Side-chain swaps in a minibinder against an NgoFVII family restriction endonuclease

The surface covered by the binder was a largely nonpolar patch of β-strands on an NgoFVII family restriction endonuclease, bordered by a helix, by loops and by the start of the target chain. The binder was a helical protein of 74 residues. Every structure and binding outcome described here came from computation, and nothing was measured.

Target sequence: MRGKVLCGKNLLDRFKYLLSQACSVDIATAWATPGVHLRALRAAADQRVKIRAIVGISGNATDPDALKELNRITAGDLRIVPKGDRLFHPKVYLFKRHNGGTEKRHAWIGSANLTSAGFGGFSNGNEEIILEVDPGEQADALAGWSRERWNHYHMDSPVSEEIRRYTKDWRRNPPH

Starting binder sequence: SRERYREIMEKVVERMQEFLDKFPNFTAKTFELISELADAVARAFNEFKGMDPEEFEEFLEKIFESFEEKFKRS

Co-folded model of the target and the binder:
Amino acid sequence: MRGKVLCGKNLLDRFKYLLSQACSVDIATAWATPGVHLRALRAAADQRVKIRAIVGISGNATDPDALKELNRITAGDLRIVPKGDRLFHPKVYLFKRHNGGTEKRHAWIGSANLTSAGFGGFSNGNEEIILEVDPGEQADALAGWSRERWNHYHMDSPVSEEIRRYTKDWRRNPPH
Amino acid sequence: SRERYREIMEKVVERMQEFLDKFPNFTAKTFELISELADAVARAFNEFKGMDPEEFEEFLEKIFESFEEKFKRS
Repeated sequence: MRGKVLCGKNLLDRFKYLLSQACSVDIATAWATPGVHLRALRAAADQRVKIRAIVGISGNATDPDALKELNRITAGDLRIVPKGDRLFHPKVYLFKRHNGGTEKRHAWIGSANLTSAGFGGFSNGNEEIILEVDPGEQADALAGWSRERWNHYHMDSPVSEEIRRYTKDWRRNPPH
Repeated sequence: SRERYREIMEKVVERMQEFLDKFPNFTAKTFELISELADAVARAFNEFKGMDPEEFEEFLEKIFESFEEKFKRS
């Protein structure tokens, strides 16, 4: 495997660095909450990084405010994994950049959701394990996986309508 | 203490890098196994409080051994 294992409290700084080098980012995570990690994505979007995301809602662990912010950040390129989809386990981030006229993809795969606990902007955040995959055949294979998952989660209704529905359910059944 | 857990985390990173070096040709199937391994290790750290460091290290090694078998079959 071409890459390295990352862990520890500086995950947010590495995220920001990779975002600063990217032209586009594809994200697939089980959950999302508000925090510094979404502000970093917002700053990247303001710098014209194209961002798309697949986010799950199982267990009502995703904060509806994070979905609303992601919908703005992605300019509507957000898809929601319906409850009960057991195939949605990986936490995947794909960073595409141009380097001298060529495209290169770095990939993250590991334990970190798009959550404040996952990115540890404070001393008591989660410990996370991330494999950072260098450009090459493995990163390209993961990009193919991500594209297939995006197509699989095609939405029949607008994402804003799905967010409204989830928000109502979330308020009735908050996470424990 | 936090310093002891930090030393254990550094050992885990090294162990995980050695593990991944043994299986250099990853496929979409093994990406799922990598994610599951990372989740299992991270969960152990995040839920671990008060466990004796030696017992924790033994627990982590059992996780790696379990996943090594899964990787051999993939």

At the outset, the binder's first helix laid M9, V13, M16, Q17 and L20 across the target's M1, V5, C7, E127, I129 and L131. Its second helix ran from the target's A141 and L142, past I109 and I129, to N126 and E127, with binder D39 forming a salt bridge to target K91. Each variant was made from the incumbent, the leading design at that point, and compared with it.

The first variant, A38L, was predicted to be harmless. The alanine, in the binder's second helix, lay against the target's G110 and I129, and leucine extended to I109 as well. Binder M9 and M16 both lost touch with target I129, which may have offset the gain. The starting design remained the incumbent.

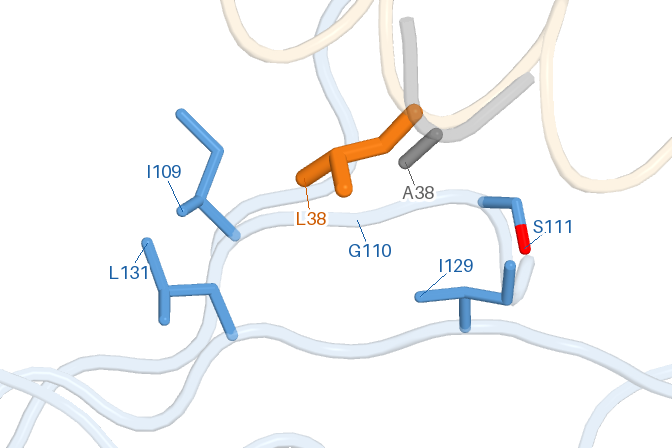
A38L beside target I109, G110 and I129, with the old side chain gray, the new one orange and target residues blue. Only one of the repeated predictions is pictured each time, with dashes for its possible hydrogen bonds; the text follows the consensus of the predictions, so the two can differ.

M16A, in the first helix, left predicted binding about the same. Methionine had reached the target's V5 and I129, whereas alanine only grazed V5. Those methionine contacts were apparently dispensable, but the swap brought no benefit and was not kept.

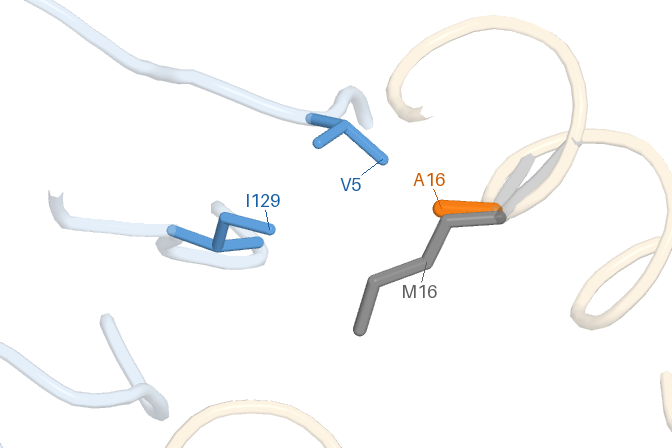
M16A with target V5 and I129.

With A38D, predicted binding was weaker. The binder could no longer be placed reliably, so the aspartate's contacts were unknown. A carboxylate pressed against the target's G110 and I129 would probably shed water without finding a compensating partner. Alanine stayed.

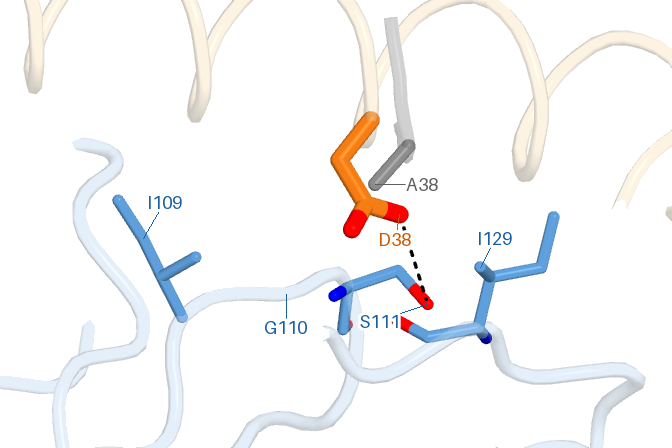
A38D near target I109, G110, S111 and I129.

The pair S35A/A38E was predicted to be harmful and was discarded. Serine had touched target I109, and alanine G110 and I129, but the new complex was too uncertain to interpret. An acid at binder position 38 was again a plausible cause, although the loss of the serine could not be excluded.

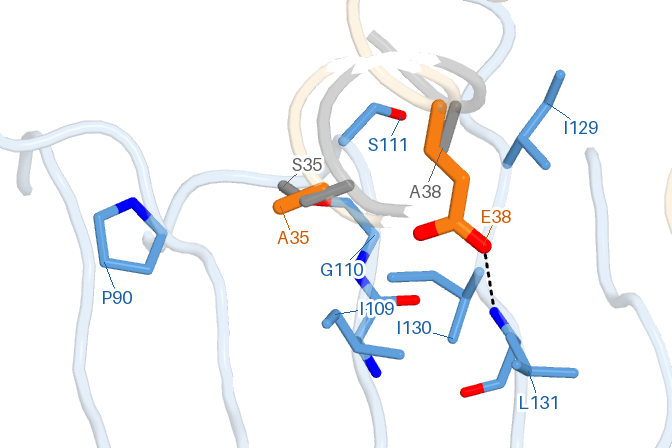
S35A/A38E with target I109, G110 and I129 among the surrounding residues.

A28L/E32F gave stronger predicted binding and became the incumbent. Early in the second helix, the alanine had scarcely reached target W145 and the glutamate had no consistent partner. Leucine now met the target's A141, L142 and W145, while phenylalanine met V92, I109 and W145. Binder F31 exchanged target A141 for L131 and V133, and binder S35 gained a hydrogen bond to the backbone of target G110. Covering more nonpolar surface probably explained the gain, though neither swap was tested alone.

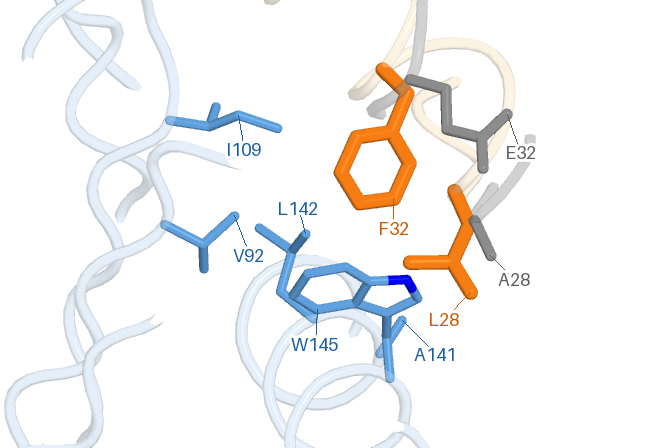
A28L/E32F with target V92, I109, A141, L142 and W145.

F26P, in the loop between the first two helices, was predicted to be helpful and was carried forward. Proline retained the phenylalanine's contact with target Q138 and added M1. Binder P24 gained a backbone-to-backbone hydrogen bond with target M1, while binder M9 slipped off I129. Proline restricts the backbone and may have held the loop in a shape suited to the start of the target chain.

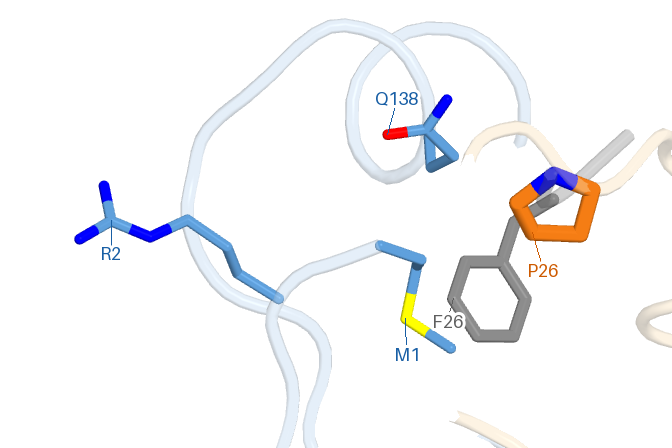
F26P with target M1, R2 and Q138.

Q17E/A38Y made little difference to predicted binding and was not adopted. In the incumbent, binder Q17 hydrogen-bonded to the backbone of target G3 and V5; glutamate still touched V5 but lost these bonds. Tyrosine gave up the alanine's contact with target G110 and spread over V5, I129, I130 and L131. A gain at one position may have cancelled a loss at the other, and there was evidently room for a large side chain at 38.

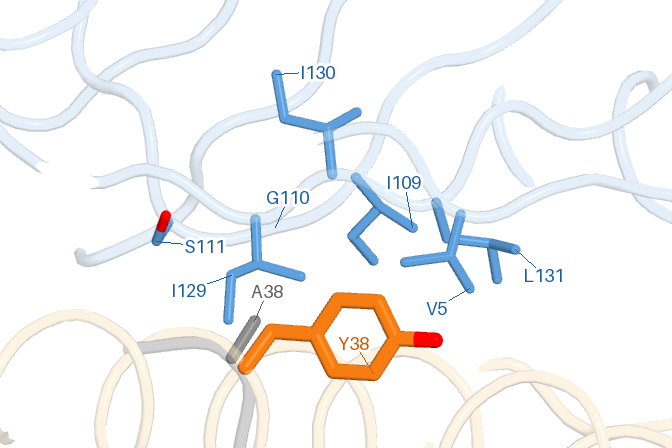
The A38Y swap of Q17E/A38Y, with target V5, I129, I130 and L131.

Predicted binding weakened with L28M/A38S, so the incumbent stood. Methionine touched the same target residues as leucine (A141, L142 and W145), and serine the same as alanine (G110 and I129). The contacts therefore did not explain the result. A more flexible chain at 28 or a hydroxyl in nonpolar surroundings at 38 could each have been responsible.

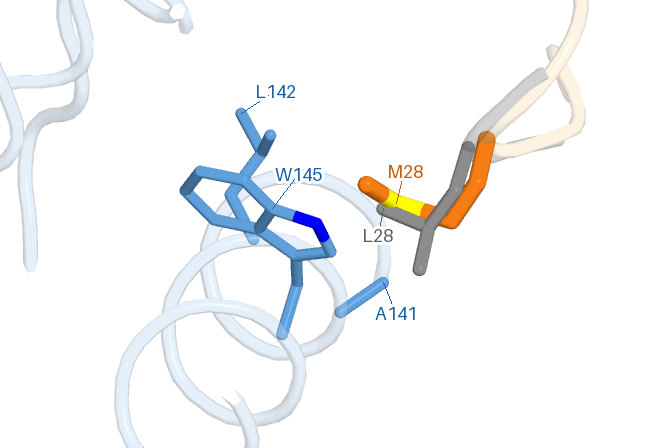
The L28M swap of L28M/A38S, with target A141, L142 and W145.

Q17I was predicted to be harmful and was dropped. Isoleucine remained against target V5 but could not replace the glutamine's hydrogen bonds to the backbone of G3 and V5. A new contact between binder F32 and target F88 did not make up the difference. This strand edge seemed to prefer a polar amide to additional hydrocarbon.

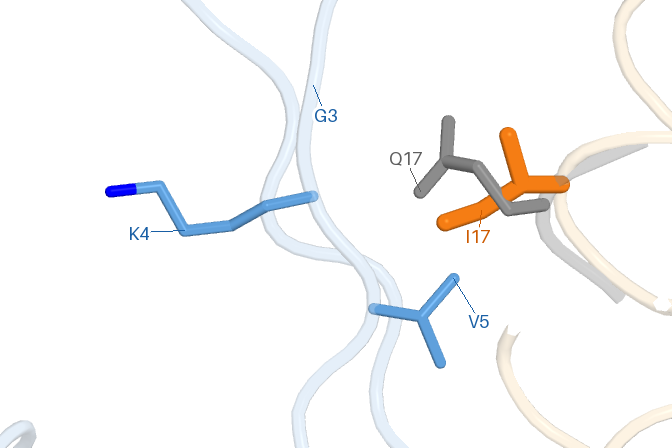
Q17I with target G3, K4 and V5.

F31L, in the second helix, strengthened predicted binding and gave a new incumbent. Phenylalanine had touched the target's M1, I109, L131, V133, Q138 and L142, of which leucine kept I109, Q138 and L142. Elsewhere, binder M9 regained target I129, L20 reached G3, and F23 formed a backbone hydrogen bond with M1, while binder F32 left I109 and A38 left G110. The smaller side chain may have let the first helix and loop settle more comfortably onto the target.

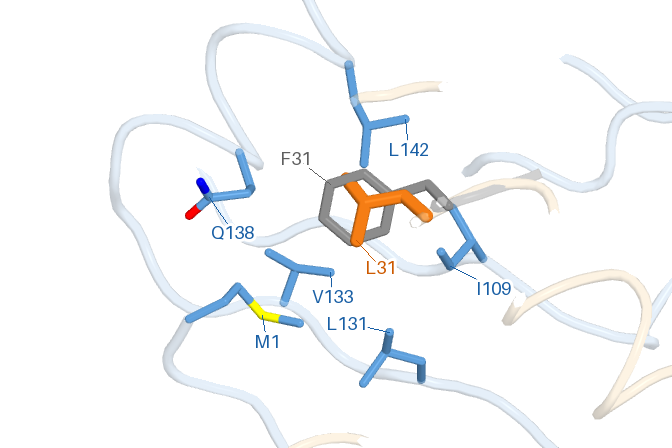
F31L with target M1, I109, L131, V133, Q138 and L142.

M16F was predicted to be harmless and was not retained. Phenylalanine added target L131 to the methionine's V5 and I129, and binder L20 gained a backbone hydrogen bond with M1. However, binder Q17 lost its hold on target V5, and binder R43 approached the like charge of target K91. Neither shrinking nor enlarging residue 16 had shifted the outcome.

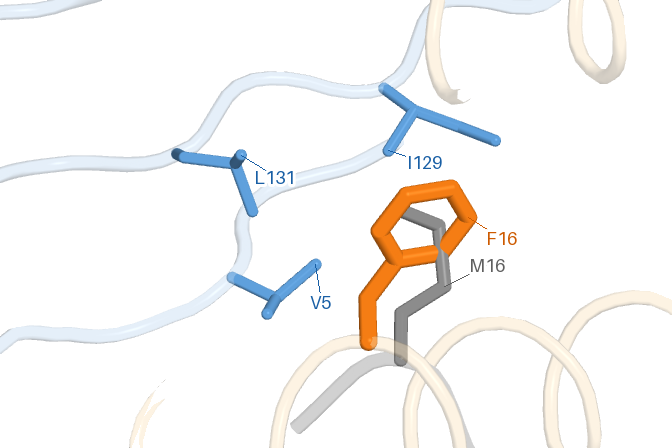
M16F with target V5, I129 and L131.

The variant Q17E/A42I had weaker predicted binding and was set aside. Glutamate again forfeited the hydrogen bonds to target G3 and V5. In the second helix, A42 had touched only target E128, while isoleucine met S111, E127, E128 and I129. Binder L20 lost target G3, and binder N46 lost its packing against E127. The missing bonds, crowding at 42, or both could have been the cause.

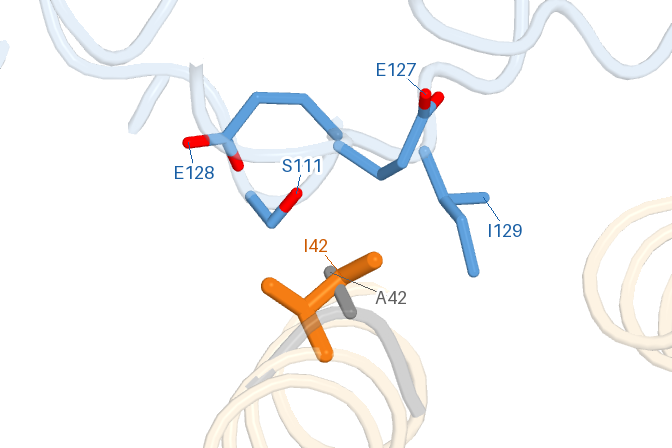
The A42I swap of Q17E/A42I, with target S111, E127, E128 and I129.

A38L, tried again on the current incumbent, was predicted to be helpful and was kept. Alanine by now touched only target I129, whereas leucine reached G110, I129, I130 and L131. Binder A42 also met I129, although L20 left G3. The same swap had been neutral in the starting design, so the intervening changes had probably altered the seating of the helix, leaving a space that leucine could usefully fill.

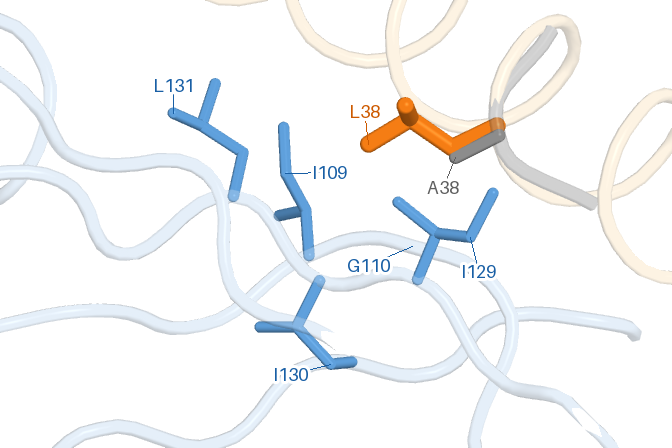
A38L with target G110, I129, I130 and L131.

Y5F left predicted binding essentially unchanged and was not taken up. Neither aromatic residue, early in the first helix, made lasting contact with the target, so removing the hydroxyl presumably mattered little.

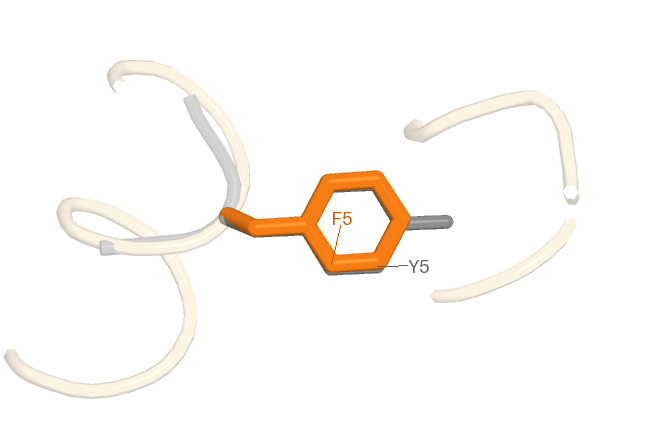
Y5F, with no target residue close enough to be drawn.

K72R was likewise predicted to be harmless, and lysine stayed. The swap preserved a positive charge in the binder's third helix, where neither side chain engaged the target.

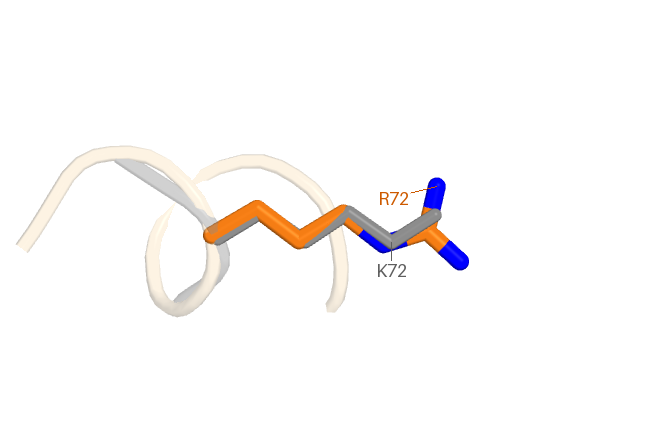
K72R, without any target residue near enough to show.

For F48S, predicted binding was about level with the incumbent, which remained in place. This was a substantial chemical change, but it lay in the loop after the second helix, and neither residue had a steady partner on the target.

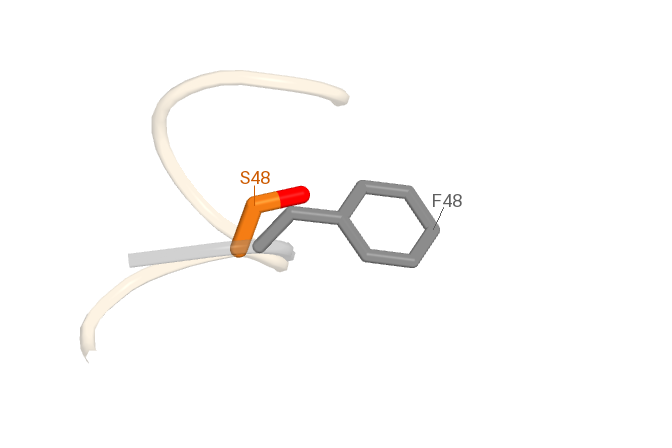
F48S, with no target residue in drawing range.

A42M made predicted binding far weaker and was rejected. Alanine had rested on target I129, and methionine extended to S111, E127 and E128 as well. Meanwhile binder L38 lost target L131, V41 lost I129, and N46 no longer packed against E127. The long side chain probably wedged the helix away from the target, an interpretation that also fitted the earlier variant with isoleucine here.

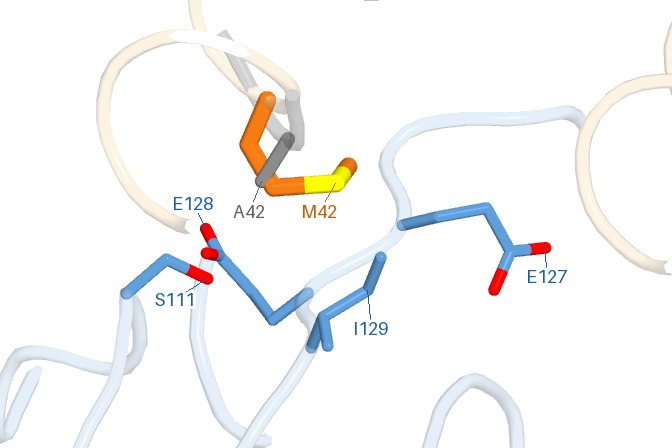
A42M with target S111, E127, E128 and I129.

S35Y was predicted to be harmful, and serine was retained. Serine had touched target I109 and hydrogen-bonded to the G110 backbone. Tyrosine lay against P90, I109 and G110 and bonded to K91 instead. Binder M16 and F32 regained target I129 and I109, respectively, but L31 lost I109, F32 lost L142, and L38 lost G110. The ring appeared to sacrifice a well-placed backbone bond while disturbing its neighbours.

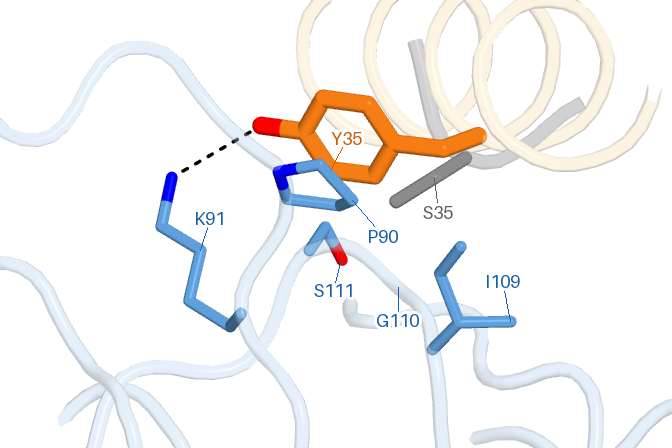
S35Y with target P90, K91, I109 and G110.

The best design overall carried F26P/A28L/F31L/E32F/A38L. Its predicted binding was far stronger than that of the starting design, and its interface was modelled with confidence.

Final binder sequence: SRERYREIMEKVVERMQEFLDKFPNPTLKTLFLISELLDAVARAFNEFKGMDPEEFEEFLEKIFESFEEKFKRS

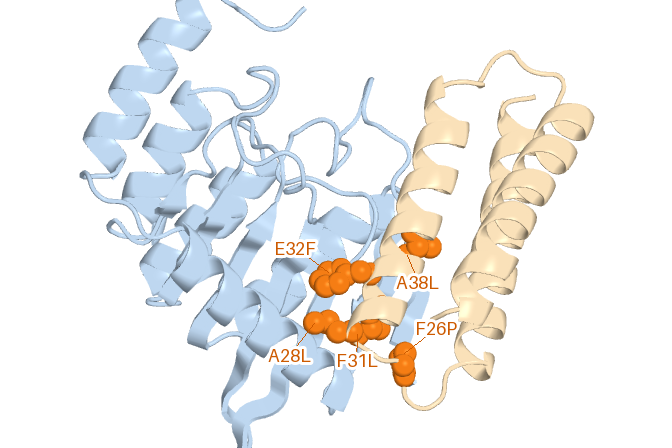
The final complex, with the target pale blue, the binder pale orange and side chains that differ from the start as orange spheres.

The predictions favored nonpolar side chains of well-matched size along the binder's second helix. Leucine at 28 and phenylalanine at 32 jointly covered the surface around target W145, and leucine surpassed phenylalanine at 31, beside target I109 and L142. Leucine at 38 suited target I129 to L131 once the other swaps were present. In the preceding loop, the predictions preferred proline at 26, with the neighbouring backbone bonded to target M1.

They also favored keeping binder Q17 and S35, which hydrogen-bonded to the target backbone, and a small alanine at 42. Binder M9, V13, L20, V41 and F45 supplied further packing, D39 paired with target K91, and N46 bonded to the backbone of target E127, although none of these was varied. Position 16 was tolerant, and the swaps at 5, 48 and 72 offered nothing. The changes to avoid, on these predictions, were an acid at 38, isoleucine at 17, and bulk at 35 or especially 42, where reaching more of the target came at the expense of neighbouring contacts.